Engineer: What surface does this 67-residue minibinder cover? Its target is the twin-arginine translocation pathway signal protein from Oleiphilus messinensis.

Target sequence: MYGTIEINTQDNQSIMKRRQFLLYSAAGIASLGAGGGIWLSHSNGQPLTIESALGKLAALQGRVVISTGEWSAFQVFRHLAQSIQYSMDGFPEHKPEWFQNSVGQWAFSAFAMKGAMHHDLSEPIPGEPRWEVEGDVQSALLHLDSTLRKFAAYEGPLQPHFAYGVLAKQDYIAAHVMHLNNHLSQIRV

Starting binder: GLEEQLIVAEQLAPNVIKALAIDPKIEEDELVREVLKVFDGLLPDPEAVKEVRQELEDFIKEKVRER

Backbone model:
Amino acid sequence: MYGTIEINTQDNQSIMKRRQFLLYSAAGIASLGAGGGIWLSHSNGQPLTIESALGKLAALQGRVVISTGEWSAFQVFRHLAQSIQYSMDGFPEHKPEWFQNSVGQWAFSAFAMKGAMHHDLSEPIPGEPRWEVEGDVQSALLHLDSTLRKFAAYEGPLQPHFAYGVLAKQDYIAAHVMHLNNHLSQIRV
Amino acid sequence: GLEEQLIVAEQLAPNVIKALAIDPKIEEDELVREVLKVFDGLLPDPEAVKEVRQELEDFIKEKVRER
Repeated sequence: MYGTIEINTQDNQSIMKRRQFLLYSAAGIASLGAGGGIWLSHSNGQPLTIESALGKLAALQGRVVISTGEWSAFQVFRHLAQSIQYSMDGFPEHKPEWFQNSVGQWAFSAFAMKGAMHHDLSEPIPGEPRWEVEGDVQSALLHLDSTLRKFAAYEGPLQPHFAYGVLAKQDYIAAHVMHLNNHLSQIRV
Repeated sequence: GLEEQLIVAEQLAPNVIKALAIDPKIEEDELVREVLKVFDGLLPDPEAVKEVRQELEDFIKEKVRER
């Protein structure tokens, strides 16, 4: 018993210790050189505020906008508006509980510390309507602006995010602004 | 750099364990896919992160097999 237990646990411990050692050694080196500050020092530095997002939308109003991505500008604006509305009304479909309460919460925290979000810009929200490719782009932009202002003034209960789970208002502001900034990277005037 | 890649992997690994504690019946391919989507979204340079990404995938599969 004694020798057998030590041999088996030693082999597994040695493998896990090597992987943990590599991960912790890199984190230790990062702490000495730049630590957790590497992400903060490389963040865009752009504030994750409703005001900054509204300013970006205002810069697009009244102009001919084009999308360089897979979705049209109309689809982008409708998708963004719908995602904000869902934070107040509830998302139609959610990722599994195990995701929302583990990987999803961590993903949000990592994105928020970085100050930026990078997701597949052609992936719809589960259960979201399919938006037409063509439509009144400026009307969709004004609707997005109005929806964002509605969210900013909203003091009712917020609904769990489909991926990140429960978010307080300030975290939800950050999530919406990062989501908006990510999609707007493909919008040009 | 390599430091950012390893910090991200380190921060995701405990959440793999937490996911399996919440739902021990998660399909291996689903867990791998969803965790690696987050990883790829945090450090989107696939060549720079290839080795750390592979270590994370191997770790996920190991923990699934150990459940």

Analyst: A mostly helical patch rich in aromatic side chains. Binder helices 1 and 2 lie against the target's Trp98, Trp106 and Phe111, with salt bridges to its Lys95 and Glu123. Every structure and binding outcome here is computed, not measured.

Engineer: What does N15D, in helix 1, do?

Analyst: Predicted affinity falls sharply. Binder Asn15 rests against target Ser102 and Trp106, whereas the mutant has no reliable docking position. Aspartate is similar in size, so the likely cost is burying a negative charge beside an aromatic ring. The starting sequence remains the working design.

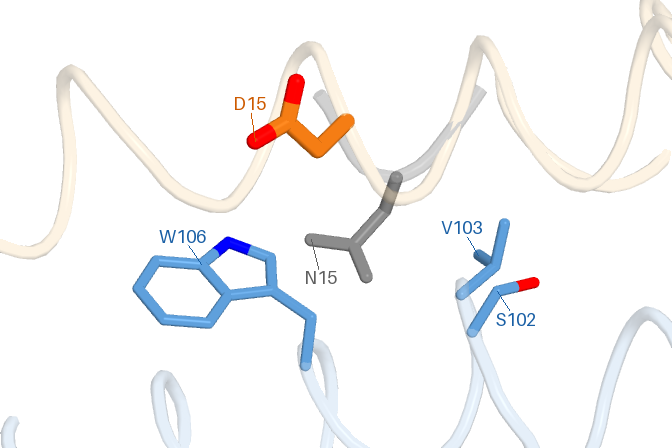
N15D, with the old side chain gray, the new one orange, and target Ser102, Val103 and Trp106 blue. Here and below, any dashes link polar atoms that lie close in one sampled model; the discussion ignores those that don't recur across predictions.

Engineer: And L42Y, in helix 2?

Analyst: Computed binding holds level, so it isn't kept. Binder Leu42 touches target Ala110 and Phe111, and its backbone hydrogen-bonds to Lys114. Tyrosine meets target Trp39, Ala110 and Lys114 as the binder shifts, apparently trading contacts evenly.

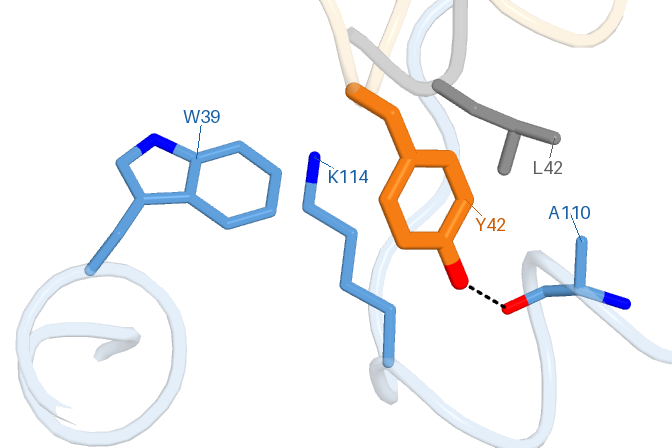
L42Y beside target Trp39, Ala110 and Lys114.

Engineer: What about L31I, in the same helix?

Analyst: Predicted binding is essentially unchanged, and leucine stays. Both isomers lie against target Trp98, although the binder moves. The ring seems to accept either hydrophobic shape.

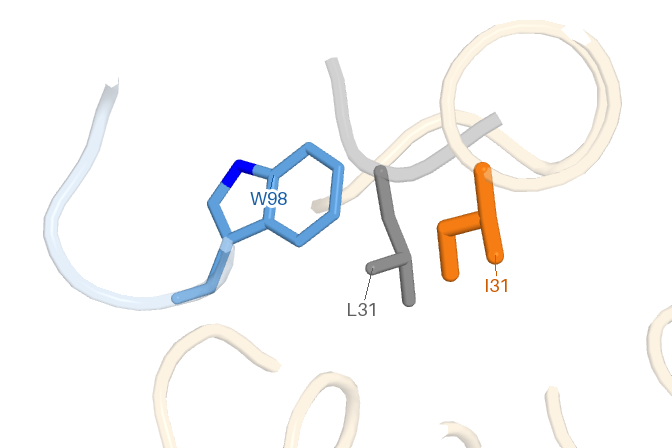
L31I beside target Trp98.

Engineer: How does A19T+E34Q+L42V, spanning helices 1 and 2, fare?

Analyst: Computed binding goes far down, with no dependable placement. Beforehand, binder Ala19 grazes target Trp98 and Ser102, and binder Glu34 pairs with target Lys95. Glutamine cannot form that salt bridge, valine has less reach toward target Phe111, and threonine and valine suit helices less well. Any of these could contribute.

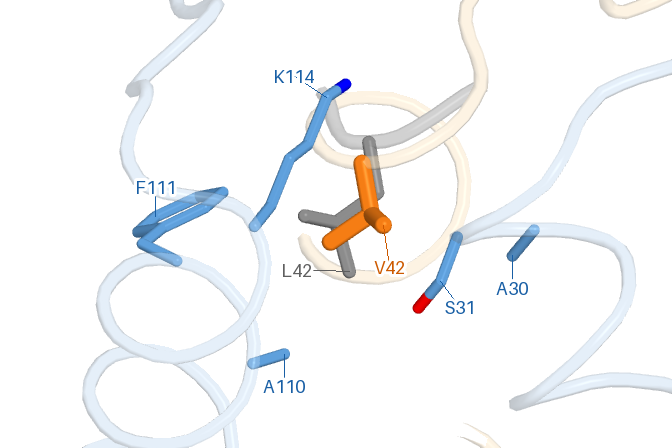
L42V near target Ala110, Phe111 and Lys114.

Engineer: What happens with I22R, in helix 1?

Analyst: It is predicted to diminish binding greatly. Binder Ile22 nestles against target Glu97, Trp98 and Asn101, while the mutant's placement is uncertain. Arginine might seem a partner for that glutamate, but compact hydrophobic cover for the tryptophan probably matters more.

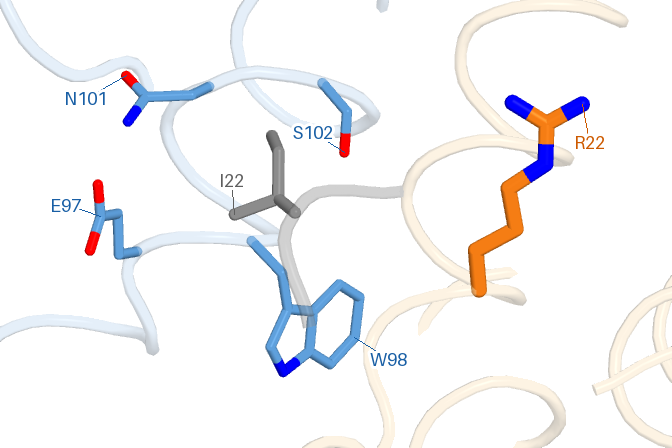
I22R near target Glu97, Trp98 and Asn101.

Engineer: And I26V+F59Y+E62S, in the first loop and helix 3?

Analyst: Predicted binding is much weaker, and no convincing complex emerges. Only binder Ile26 has a steady target partner beforehand, Trp98. Shortening it may loosen that contact, or the helix 3 mutations may disturb the binder's fold.

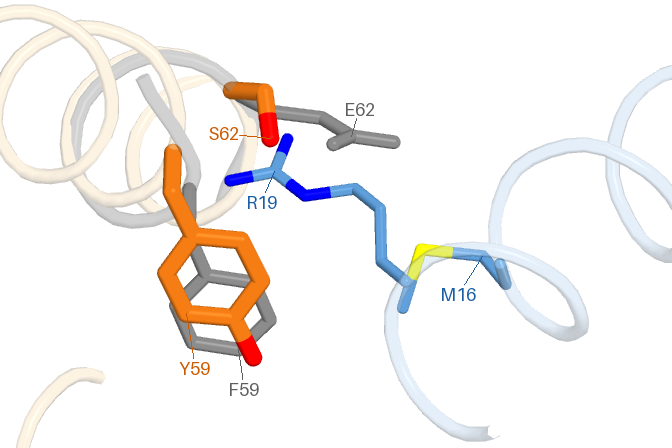
F59Y+E62S with target Met16 and Arg19.

Engineer: What does L42I do in helix 2?

Analyst: Predicted affinity hardly moves, so leucine remains. Isoleucine preserves the contacts with target Ala110, Phe111 and Lys114 and adds Trp39, while the shifted binder's Leu6 leaves target Ala26. This position seems to tolerate several bulky shapes.

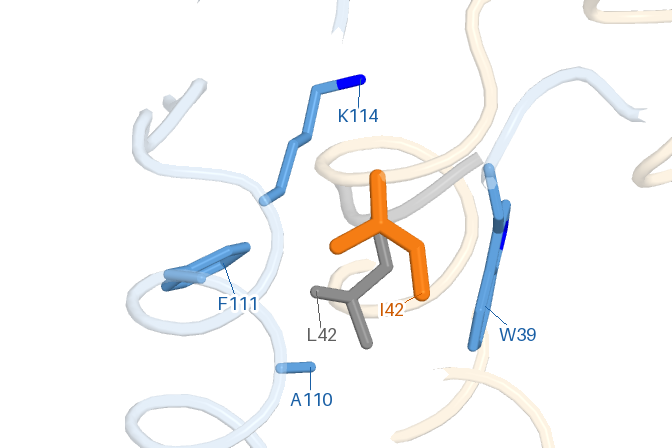
L42I among target Trp39, Ala110, Phe111 and Lys114.

Engineer: How about Q11K, in helix 1?

Analyst: Computed binding stays about the same, and the mutation is set aside. Glutamine and lysine both just brush target Trp106, so the new charge probably stays in water.

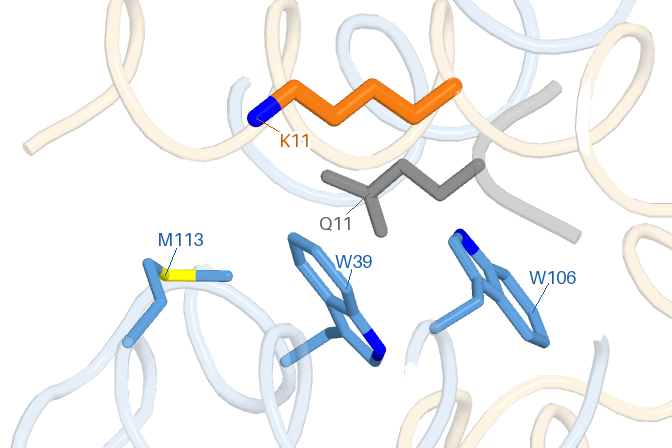
Q11K near target Trp39, Trp106 and Met113.

Engineer: What comes of I22R+K37A+L42F, across helices 1 and 2?

Analyst: Predicted affinity falls steeply, leaving no trustworthy arrangement. Replacing binder Lys37 removes a salt bridge to target Glu123, along with a like charge near target Lys95. Phenylalanine adds bulk where leucine meets target Phe111. Still, I22R does comparable damage alone, so neither companion need be responsible.

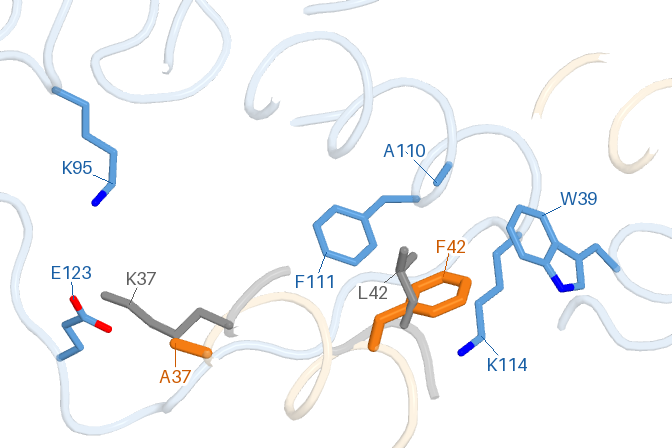
K37A+L42F with target Lys95, Phe111 and Glu123.

Engineer: And E3W+E10L+Q11W, all in helix 1?

Analyst: There is little change in predicted binding, so the working design stands. Binder Leu10 now reaches target Tyr24, Ser25 and Gly28, and binder Trp11 meets target Gly36, Leu40 and Trp106, where their predecessors only skim the surface. Binder Trp3 finds no lasting partner. The binder shifts and its Leu6 and Val35 lose contacts, perhaps offsetting the gains.

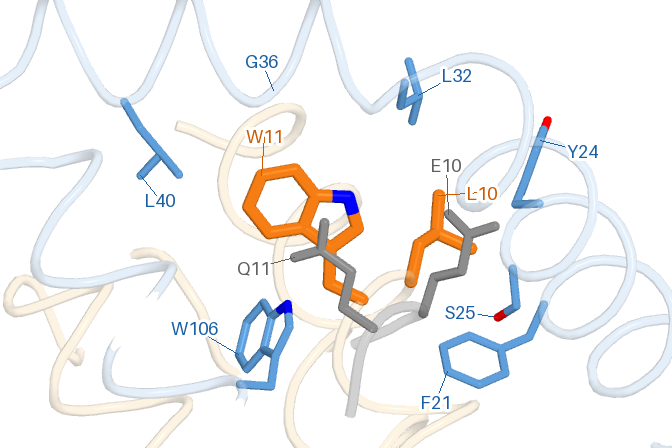
E10L+Q11W with target Tyr24, Ser25, Leu40 and Trp106.

Engineer: What about D23V+L31I+V38I, in the first loop and helix 2?

Analyst: Computed binding goes down heavily, and the mutant cannot be placed reliably. Originally, binder Asp23 and Leu31 flank target Trp98, and binder Val38 sits on target Ala107. Since L31I is neutral alone, suspicion falls on an altered loop or crowding by the larger Ile38.

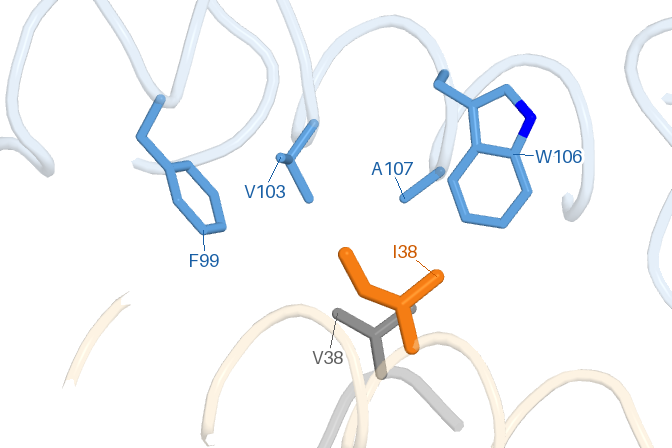
V38I near target Phe99, Val103, Trp106 and Ala107.

Engineer: What does N15Q, in helix 1, do?

Analyst: Predicted affinity rises, and this becomes the working design. Glutamine keeps asparagine's contacts with target Ser102 and Trp106 and also reaches Val103. The binder resettles, its Leu42 gaining target Trp106 and its Val35 leaving target Val103. An extra methylene plausibly fills the space better while keeping the side chain neutral.

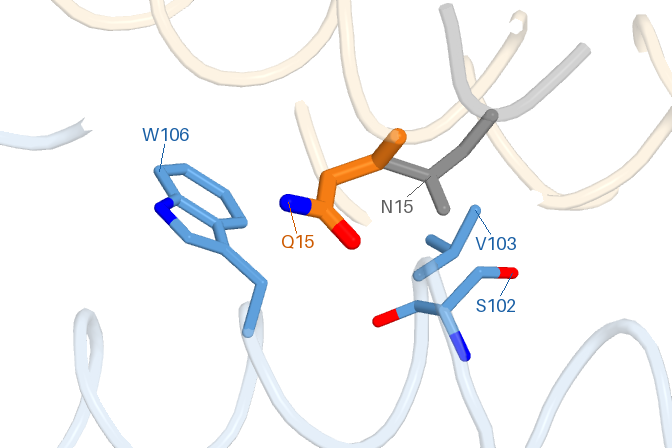
N15Q beside target Ser102, Val103 and Trp106.

Engineer: How does P24G, in the first loop, fare?

Analyst: Predicted binding is far weaker, with no well-defined complex. Binder Pro24 has no steady target partner, so contacts don't explain this. Flexible glycine may unsettle the loop that holds its neighbors against target Trp98.

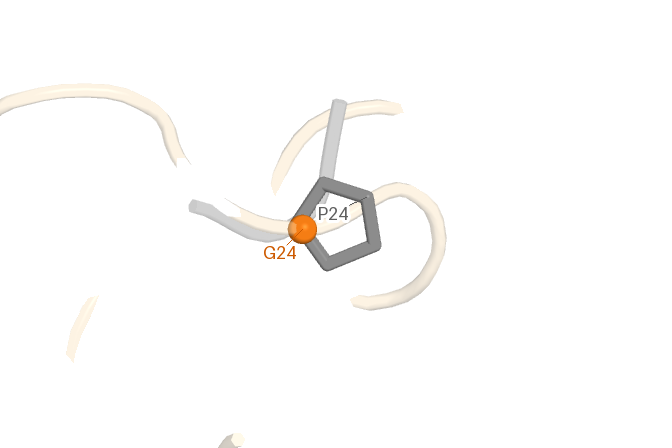
P24G, with no target residue close enough to show.

Engineer: And Q11N+I26Y+F59W, in helix 1, the first loop and helix 3?

Analyst: Together they are predicted to diminish binding severely. Binder positions 11 and 26 still touch target Trp106 and Trp98 respectively, and binder Trp59 gains target Phe21. The binder shifts, but the contacts offer no clear cause.

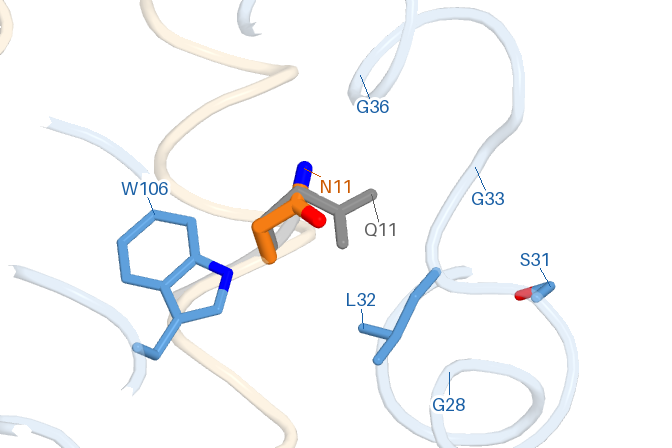
Q11N near target Ser31, Gly36 and Trp106.

Engineer: What happens with I7A+Q11G+F39W, in helices 1 and 2?

Analyst: Computed binding goes up, and all three join the working design. Binder Ile7 touches target Gly36, whereas its alanine replacement meets target Trp39. Binder position 11 goes from resting on target Trp106 to grazing it. The binder's own Trp39, like the phenylalanine before it, makes no steady target contact. Smaller side chains may let helix 1 seat better, or tryptophan may firm up the fold, but the credit can't be divided.

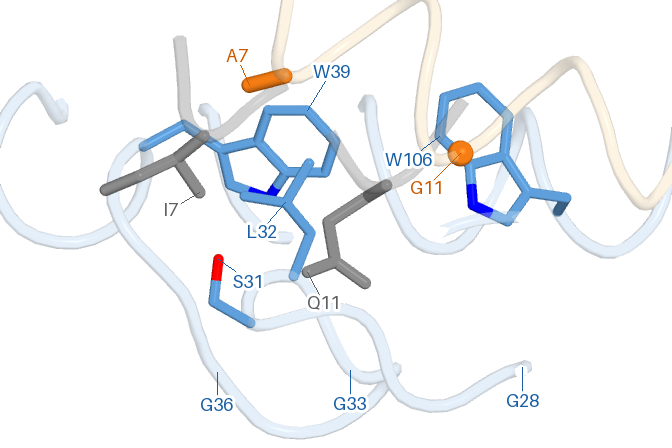
I7A+Q11G near target Gly36, Trp39 and Trp106.

Engineer: What about Q15F+K37G+F59Y, one in each helix?

Analyst: Predicted affinity falls a long way. Binder Phe15 retains target Ser102, Val103 and Trp106, and binder Tyr59 makes fuller contact with target Leu22, but binder Gly37 loses the salt bridge to target Glu123. That loss, a glycine-weakened helix or an oversized ring at position 15 could be responsible.

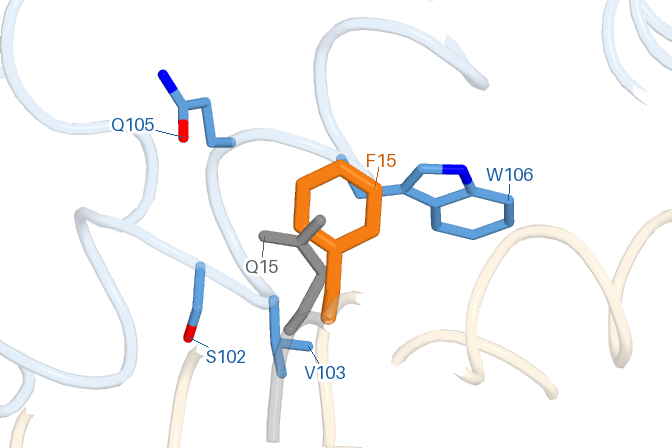
Q15F beside target Ser102, Val103, Gln105 and Trp106.

Engineer: And G41S, in helix 2?

Analyst: Predicted binding is much the same, so glycine stays. Serine preserves the backbone hydrogen bond with target His118, touches Phe111 and hydrogen-bonds to His119. The shifted binder also gains contact with target Ala26, but its Ala9 and Ala13 leave target Phe21, which may cancel the benefit.

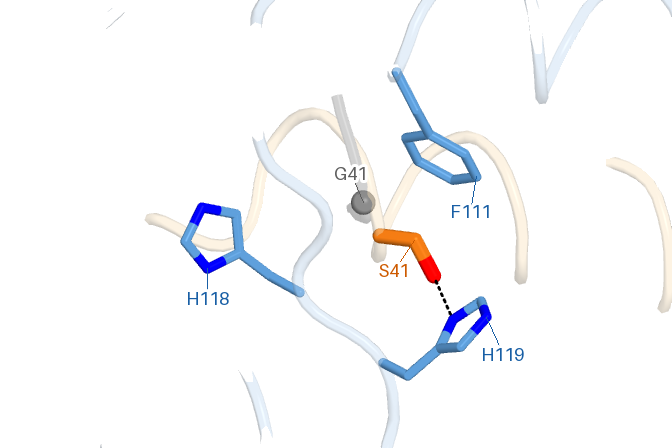
G41S beside target Phe111, His118 and His119.

Engineer: Which design comes out best overall?

Analyst: The one carrying I7A+Q11G+N15Q+F39W. Its predicted binding is far stronger than at the start, and its interface is modelled with confidence.

Final sequence: GLEEQLAVAEGLAPQVIKALAIDPKIEEDELVREVLKVWDGLLPDPEAVKEVRQELEDFIKEKVRER

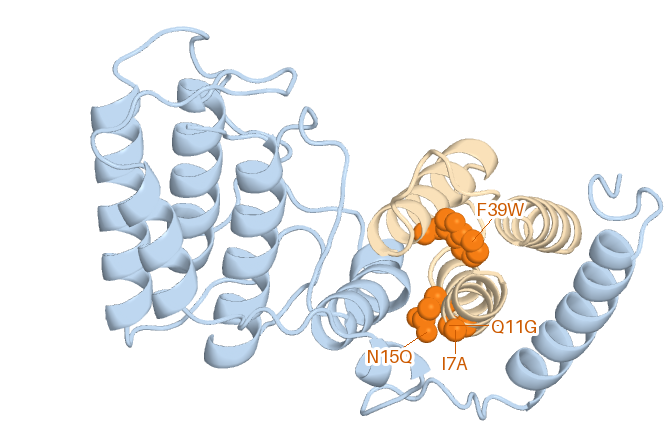
The final complex, with the target pale blue, the binder pale orange and the side chains changed by I7A+Q11G+N15Q+F39W as orange spheres.

Engineer: So what does this target want from a binder?

Analyst: The predictions favor close cover for two target tryptophans. Trp98 is surrounded by binder Ala19, Ile22, Asp23, Ile26, Glu30, Leu31 and Glu34. Position 22 appears to need a compact hydrophobic side chain, while 31 accepts leucine or isoleucine. Target Trp106 is covered by binder Leu12, Gln15, Val38 and Leu42. Neutral glutamine is the best-supported choice at 15, and 42 accepts leucine, isoleucine or tyrosine.

Around that core, they favor keeping the salt bridges from binder Glu34 and Lys37 to target Lys95 and Glu123, and combining small residues at binder positions 7 and 11 with tryptophan at 39, though all that evidence comes from grouped mutations. They disfavor aspartate at 15, arginine at 22 and glycine in place of binder Pro24. Extra contacts alone don't ensure stronger predicted binding, since the binder often shifts and gives up others.